Engineer: Which surface of the target does the binder cover?

Analyst: Two strand segments and the helices and loops around them, on a putative tagatose 6-phosphate kinase from Gammaproteobacteria. All structures and binding effects here are computed, not measured.

Engineer: The target sequence is: MANADDLIKSYVAAGFKKIHLDCSMSCQDDPIPLTDDIVAERAARLAKVAEETCLEHFGEADLEYVIGTEVPVPGGAHETLSELAVTTPDAARATLEAHRHAFEKQGLNAIWPRIIALVVQPGVEFDHTNVIDYQPAKASALSQMVENYETLIFEAHSTDYQTPQSLRQLVIDHFAILKLAQR

The starting minibinder, our first incumbent, has 92 residues: GTEAELVFGKDGKASVNVWEEAEAGASASVFRDVLSLRRIPSDPSKFELALLDEDGKITSEEILTADEIKEILRNNPEFPEAVPEIINSFLN

In silico complex, binder last:
């Protein structure tokens, strides 16, 4: 936590404006999986450090945040990739509520609209030999759920080997933060 | 080559950013925008393109057509090959 604070302060002071609060990474002594409440409390504390640093250095806070957790880590799925589960709307709502509550407890209600995205699993993954292509029908309930939010979108991981057509459909379906590798 | 992240907001803004690796034990990663696009609400044939430097300062802001933006993106060697293709759907 203290090392994360110093890193956040450094980057915010340098002018970085988008912060992914990925507090799902387990330490050796952490329970597995981490609860939504623990992840949310860690994220809210880091967001407070970021906001305070931004105000101190620039006189206003205009940071954008991505939140969310992936626990357990996909590495426990050495069985077939066909068992990959899409994040349910109920799980996404529970994560959002846990973070909203933790942000409220830190006095961060005013910045909640600057939470731009939640990390989810839309049913995409790859291993050494296989890729699970995006199947829109499996993520339909999740995609529809986020339409109830004016600005919130989803971030999806492990999209590296999706076809351009699948990447376009992911964006249309609100999985609209994409990581793209070098050519 | 670089690793890029594309963000397509519901407000019609698209941005390309690069990540900075967080050090050991980090629970956060930070990203620096290298460009952003926004459709002009009063003239949907036009877009505001902003380019940013390594300090996050805007070095260029121009109102451009989709064709002009496509040319700029095609000529930028820093972007992964998929970036212009996916941005093109935003422009259309």
């Amino acid at each position: 936590m203290a090392n994360a604070d110093d890193l956040i302060k450094s980057y915010v002071a340098a002018g970085f404006k988008k912060i992914h609060l990925d507090c799902s990474m387990s330490c050796q002594d952490d329970p597995i999986p981490l609860t939504d409440d623990i992840v949310a409390e860690r994220a809210a504390r880091l967001a407070k450090v970021a906001e305070e640093t931004c105000l101190e250095h620039f006189g206003e806070a205009d940071l954008e945040y991505v939140i969310g957790t992936e626990v357990p880590v996909p590495g426990g799925a050495h069985e077939t990739l066909s068992e990959l589960a899409v994040t349910t709307p109920d799980a996404a709502r529970a994560t959002l509520e846990a973070h909203r509550h933790a942000f409220e407890k830190q006095g961060l209600n005013a910045i909640w609209p600057r939470i731009i995205a939640l990390v989810v699993q839309p049913g995409v993954e790859f291993d050494h030999t296989n890729v699970i292509d995006y199947q829109p029908a499996k993520a339909s309930a999740l995609s529809q759920m986020v339409e109830n939010y004016e600005t919130l979108i989803f971030e999806a991981h492990s999209t590296d080997y999706q076809t351009p057509q699948s990447l376009r459909q992911l964006v249309i379906d609100h999985f609209a933060i994409l990581k793209l590798a070098q050519r | 080559g670089t690793e890029a992240e594309l963000v397509f907001g519901k407000d019609g803004k698209a941005s390309v950013n690069v990540w900075e690796e967080a050090e050991a034990g980090a629970s956060a990663s930070v990203f620096r925008d290298v460009l952003s696009l926004r459709r002009i609400p009063s003239d949907p044939s036009k877009f505001e393109l902003a380019l940013l430097d390594e300090d996050g300062k805007i070095t260029s802001e121009e109102i451009l057509t989709a064709d002009e933006i496509k040319e700029i993106l095609r000529n930028n060697p820093e972007f992964p090959e998929a970036v212009p293709e996916i941005i093109n759907s935003f422009l259309n």

How do Ala4Tyr, Glu81Asp and Ser89Ile together alter the way it recognises the target?

Analyst: Predicted recognition improves, so this mutant becomes the incumbent. On the binder's second helix, Ser89 met only target Arg168, whereas Ile89 also reaches Leu167 and Val171, plausibly a good hydrophobic match. Tyr4 keeps the first strand's backbone hydrogen bond to target Leu180, and Asp81 gives up a faint contact with target Arg183. No edit can be credited separately.

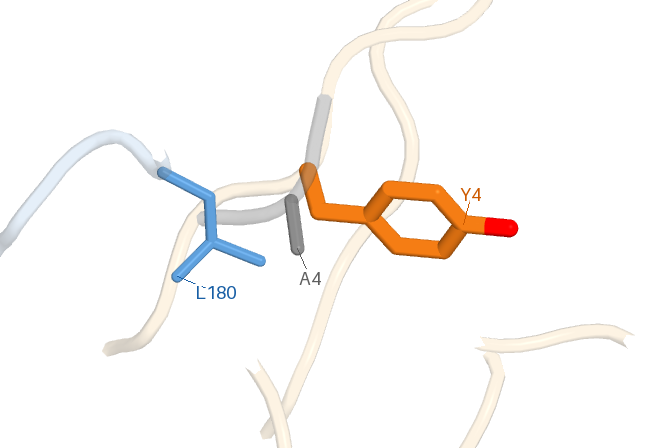
Ala4Tyr beside target Leu180, with the old side chain gray, the new one orange and target residues blue. These views use one predicted model apiece and draw its polar contacts as dashes; the description keeps to bonds found in a majority of the models.

Engineer: Are Tyr4Trp and Phe31Tyr likely to hurt the interaction?

Analyst: No, it is predicted to stay about the same, and the incumbent stands. Trp4 preserves the backbone bond. On the third strand, Tyr31 trades side-chain contact with target Lys18 for contact and a hydrogen bond with Lys179, perhaps an even exchange.

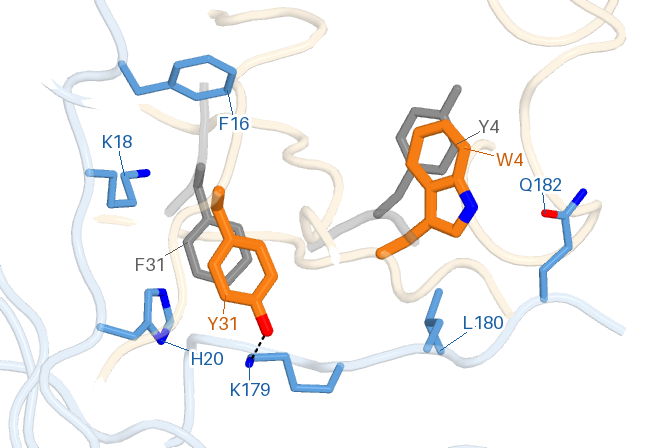
Phe31Tyr and Tyr4Trp with target Lys18, Lys179 and Leu180.

Engineer: With Lys10Arg and Asp33Pro, is binding tightened or loosened?

Analyst: Seemingly neither, in the model, so both are dropped. Like lysine, the binder's loop residue Arg10 donates hydrogen bonds to the backbone of target Val146, Tyr149 and Leu152. Pro33 loses only a glancing contact with target Lys18, although the third strand also sheds backbone bonds to target His20 and Asp22.

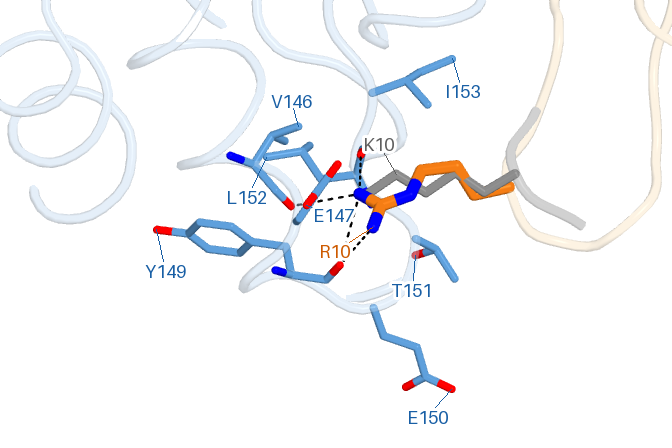
Lys10Arg with target Val146, Tyr149 and Leu152.

Engineer: Do Glu3Asn and Arg32Val weaken or strengthen binding?

Analyst: Neither; predicted binding is steady, and we keep the incumbent. Position 3 merely brushes the target either way. Val32 loses arginine's contact with target Phe16, while binder Trp19 gains one with target Lys179, possibly compensating.

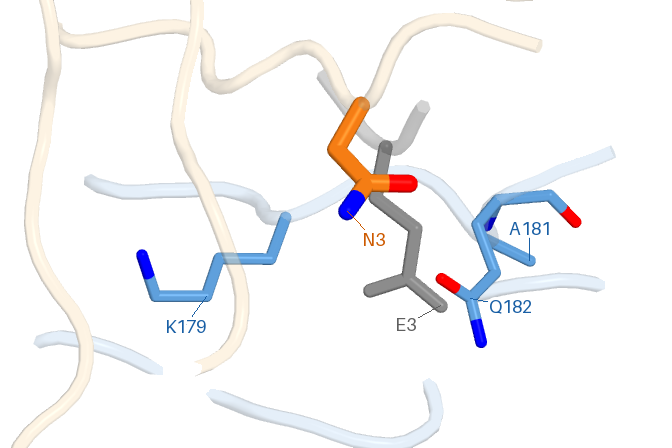
Glu3Asn near target Lys179, Ala181 and Gln182.

Engineer: What do Glu20Gln and Ser27Glu do to recognition?

Analyst: It is predicted to be essentially unchanged, so neither is kept. Gln20 lies against target Tyr11 and Phe16 as glutamate did, suggesting the charge matters little. Glu27, in a binder loop, swaps serine's backbone bond to target Asp22 for several fleeting contacts.

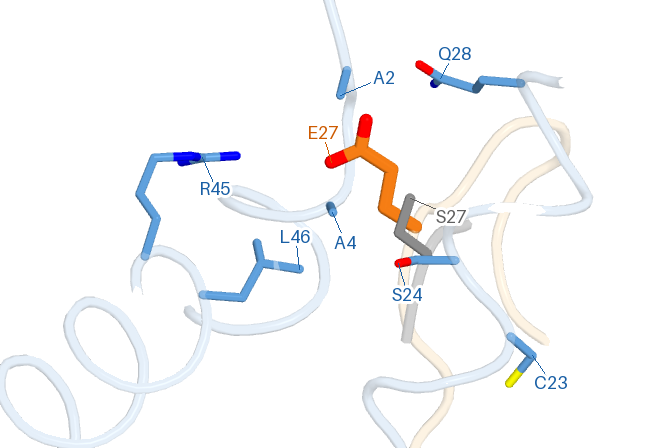
Ser27Glu near target Ala4, Cys23, Arg45 and Leu46.

Engineer: Would Glu5Asn harm the interaction?

Analyst: It probably stays the same, by the prediction, and the incumbent remains. This first-strand edit removes a negative charge close to target Glu155 but weakens contact with Ile177. Those effects may cancel.

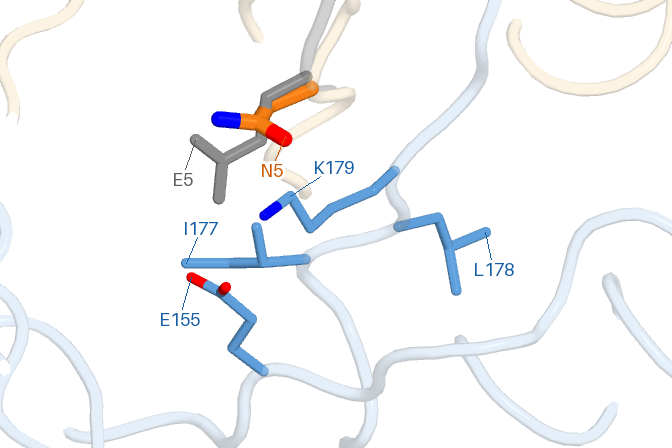
Glu5Asn beside target Glu155, Ile177 and Lys179.

Engineer: Do Ala22Phe and Ala28Ser tighten or loosen binding?

Analyst: They loosen it, going by the model, and are discarded. Ala28's methyl group rested on target Ile8, a contact the more polar serine loses. Phe22 finds no lasting partner where alanine grazed target Leu7 and Tyr11. Either edit could be responsible.

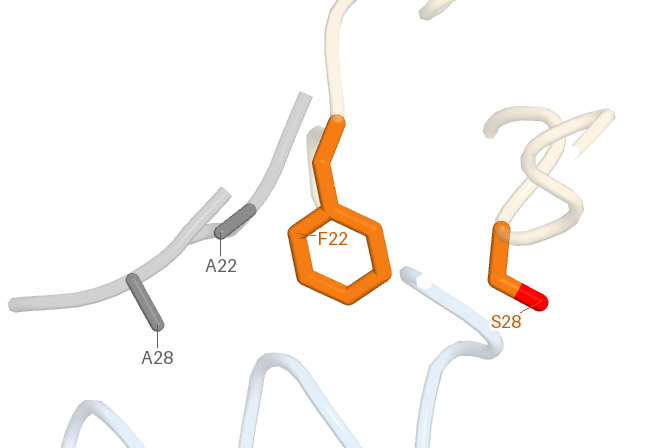
Ala28Ser and Ala22Phe, with the old binder laid onto the new pose and no target residue close enough to draw.

Engineer: Is binding weaker or stronger with Asn88Ser?

Analyst: Neither; computed binding holds steady, so Asn88 stays. It has no stable target contact from the second helix, and serine only skims target Arg168.

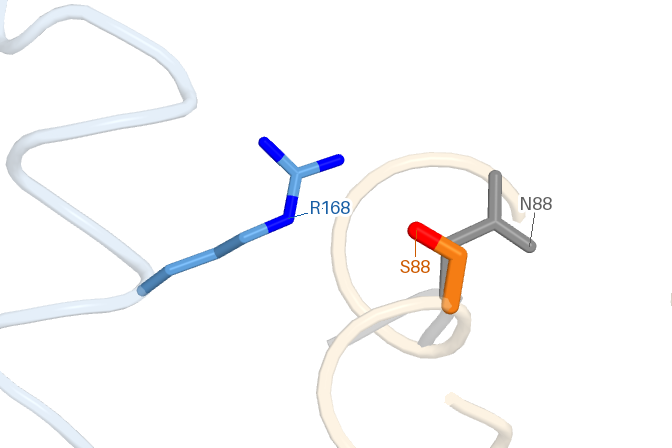
Asn88Ser near target Arg168.

Engineer: How does Phe31His affect recognition?

Analyst: Modelled recognition improves, giving a new incumbent. His31 retains phenylalanine's contacts with target Lys18, adds a backbone bond to Lys17, and both touches and hydrogen-bonds to His20. A smaller ring with polar nitrogens probably suits these polar neighbours.

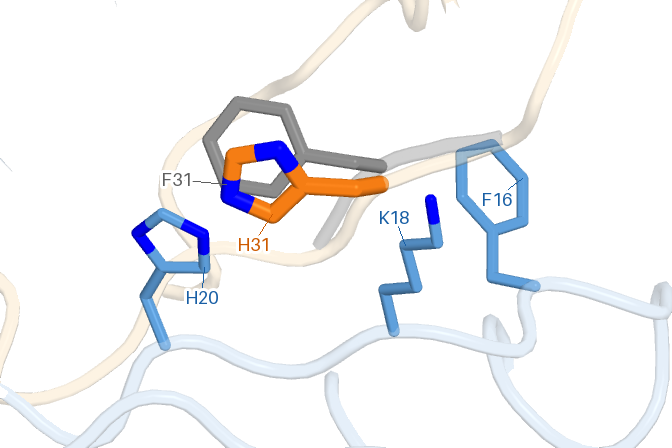
Phe31His with target Phe16, Lys18 and His20.

Engineer: Are Ser27Asp and Glu85Ile likely to hurt?

Analyst: No, they are predicted to help, and both carry forward. Glu85 had no steady partner, whereas Ile85 settles against target Leu167, plausibly extending the helix's hydrophobic face. Asp27 preserves the backbone bond to target Asp22. Their contributions can't be separated.

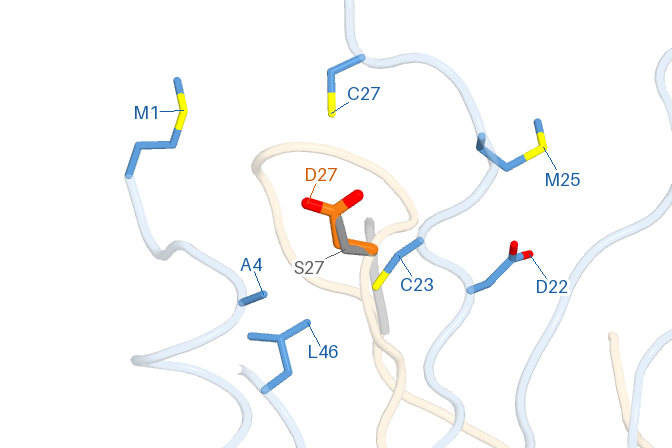
Ser27Asp near target Asp22 and Cys23.

Engineer: With Glu5Asn and Glu20Asp together, is binding tighter or looser?

Analyst: Tighter, by the look of the prediction, and this is now the incumbent. Asn5 removes the like charge near target Glu155, this time holding on to Ile177 and Lys179. The shorter Asp20 largely withdraws from target Tyr11, which gains a hydrogen bond from binder Glu23. Binder Glu3 also forms a salt bridge with target Lys179. Glu5Asn alone was neutral earlier, so the gain may depend on Asp20 or the intervening edits.

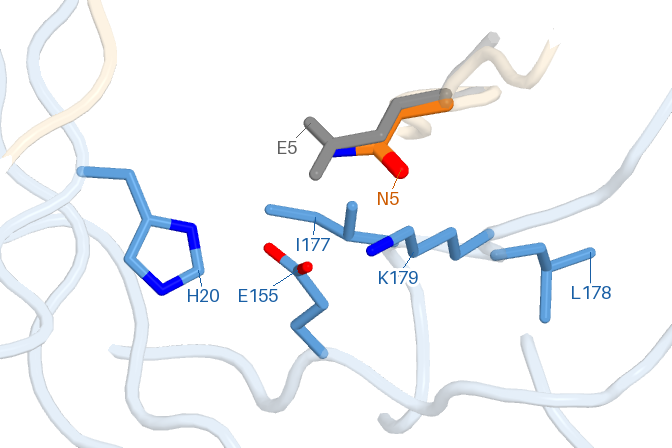
Glu5Asn with target Glu155, Ile177 and Lys179.

Engineer: Do Leu6Asn and Phe8Trp weaken or strengthen binding?

Analyst: They greatly weaken predicted binding and are rejected. Asn6 loses leucine's contact with target Leu180 and its backbone bond to Leu178. Trp8 still touches target Ala176 but loses the backbone bond there and the contact with Val171. A polar residue and a bulkier ring together seem to unseat the first strand.

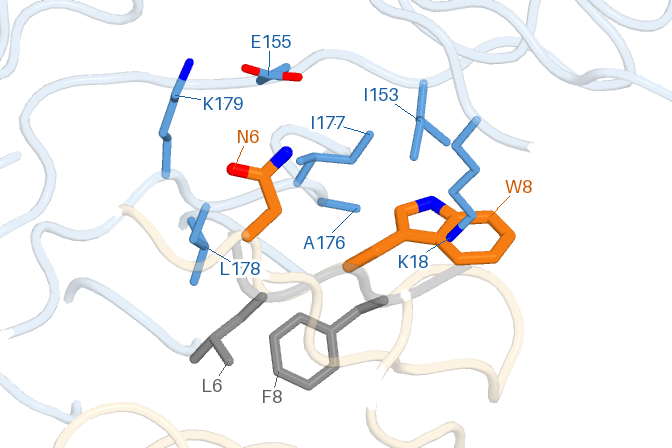
Phe8Trp and Leu6Asn along target Ala176, Ile177 and Leu178.

Engineer: How does recognition respond to Tyr4Arg and Asp27Pro?

Analyst: It worsens sharply in the model, so the incumbent holds. Tyr4 by now lies against target Leu180, Ala181 and Gln182; arginine keeps only the backbone bond, and binder Thr2 loses its bond to target Gln182. Pro27 stays bonded to target Asp22 but shifts from Cys23 to Ala4 and Leu46. Losing the ring may matter, though that edit isn't isolated.

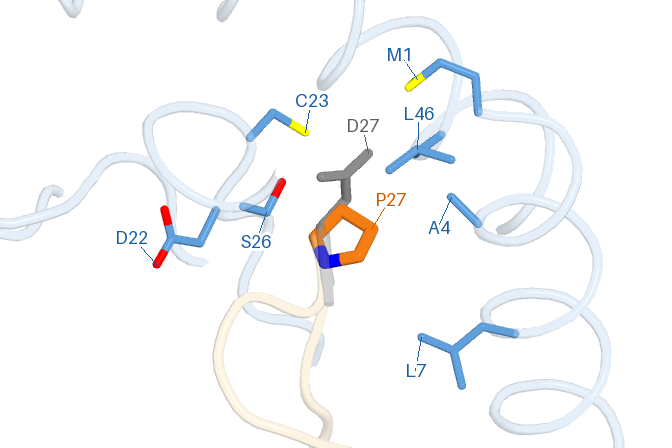
Asp27Pro among target Ala4, Asp22, Cys23 and Leu46.

Engineer: Would Asn5Trp, Val30Phe and Pro80Gln damage the interaction?

Analyst: Yes, the predicted damage is large, and none is kept. Trp5 adds contacts with target His20 and Glu155, and Phe30 with target Leu7, Ile8 and Ile19. However, Gln80 loses proline's contact with target Gln182, and binder Ala28 leaves target Ile8. The big rings may displace their neighbours, or the helix may need its proline.

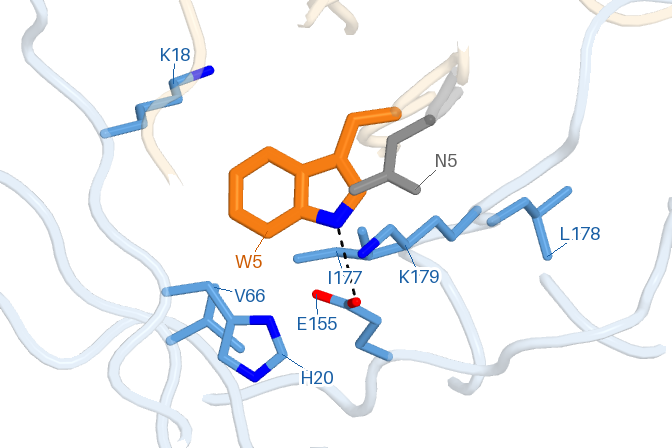
Asn5Trp with target His20, Glu155, Ile177 and Lys179.

Engineer: Is binding tightened or loosened by Asp27Pro, His31Tyr and Leu52Arg?

Analyst: Loosened, according to the prediction, so the incumbent stays. Pro27 again shifts toward target Ala4 and Leu46, and Tyr31 loses histidine's contact with target His20. Position 52, on the fourth strand, has no steady target contact as either residue.

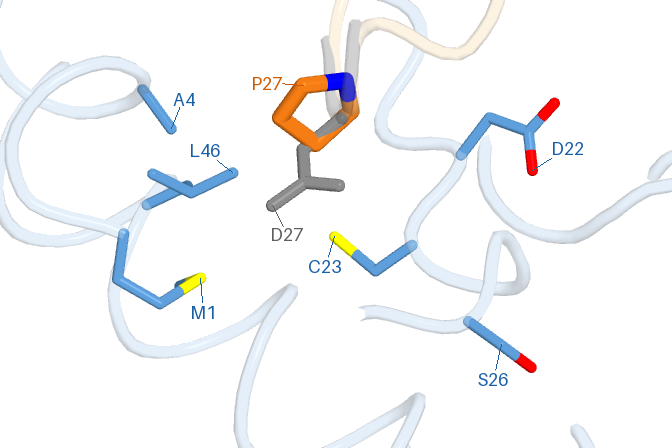
Asp27Pro near target Ala4, Asp22 and Leu46.

Engineer: Does His31Tyr alone weaken or strengthen binding?

Analyst: It weakens computed binding, so His31 is retained. Tyrosine touches target Lys18 and hydrogen-bonds to Lys179, but leaves His20, while binder Asn5 loses target Lys179. Like phenylalanine, it seems a poorer fit than histidine, which could also explain the previous mutant.

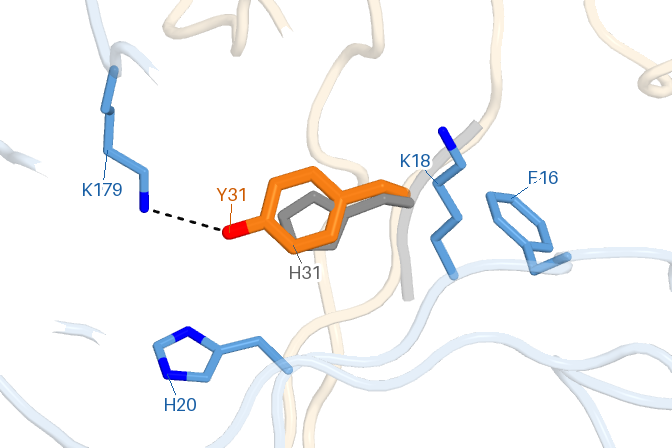
His31Tyr with target Lys18, His20 and Lys179.

Engineer: How do Ala28Gly and Phe79His change recognition?

Analyst: Predicted recognition becomes far worse, and both are dropped. Gly28 has no methyl group for target Ile8 and may make the strand floppier; neighbouring Asp27 loses its backbone bond to target Asp22. His79, in a binder loop, loses phenylalanine's contact with target Gln182. Both losses may contribute.

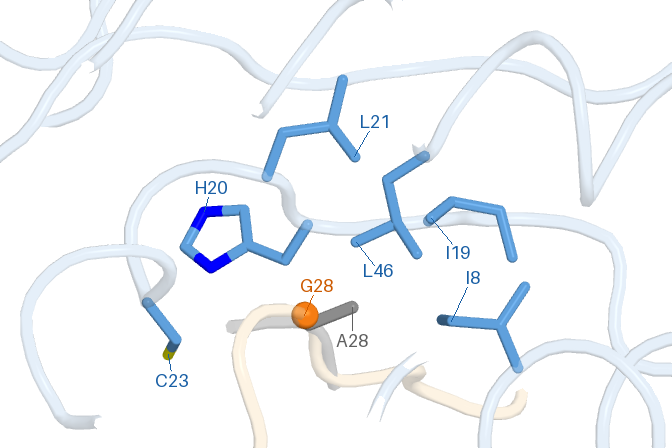
Ala28Gly near target Ile8, Ile19 and Leu21.

Engineer: Which design is best overall?

Analyst: The incumbent carrying Ala4Tyr, Glu5Asn, Glu20Asp, Ser27Asp, Phe31His, Glu81Asp, Glu85Ile and Ser89Ile. It is predicted to bind far better than the start, with a confidently modelled interface.

Its sequence is: GTEYNLVFGKDGKASVNVWDEAEAGADASVHRDVLSLRRIPSDPSKFELALLDEDGKITSEEILTADEIKEILRNNPEFPDAVPIIINIFLN

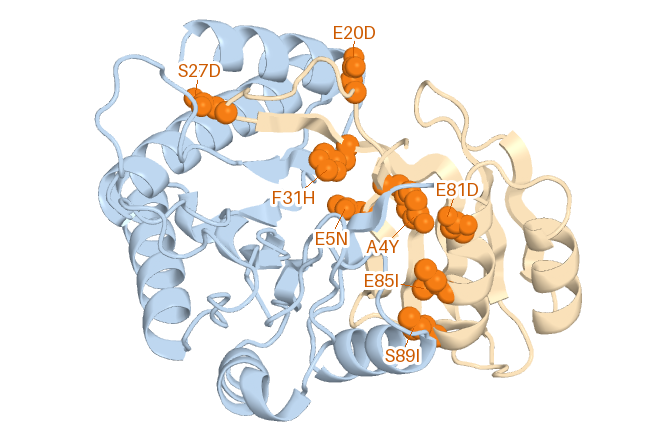
The final complex, with the target pale blue, the binder pale orange and side chains that differ from the start as orange spheres.

Engineer: So what does this target want from a binder?

Analyst: The predictions favor two backbone-paired segments: binder positions 2 to 8 along target Ala176 to Gln182, and 27 to 31 along target Lys18 to Asp22. The first appears to suit an aromatic ring at 4, a modest neutral residue at 5, and hydrophobic Leu6 and Phe8. The second suits alanine at 28, facing target Ile8, and histidine at 31, beside target His20, the only gain traced to a single edit.

They also favor a positive side chain at 10 for the target's backbone, Phe79 and Pro80 against target Gln182, and isoleucines at 85 and 89 on the target helix bearing Leu167 and Val171.

They argue against tyrosine in place of His31. Less certainly, since these edits came in groups, avoid arginine at 4, a polar residue at 6, bulkier rings at 5, 8 or 30, proline at 27, and serine or glycine at 28.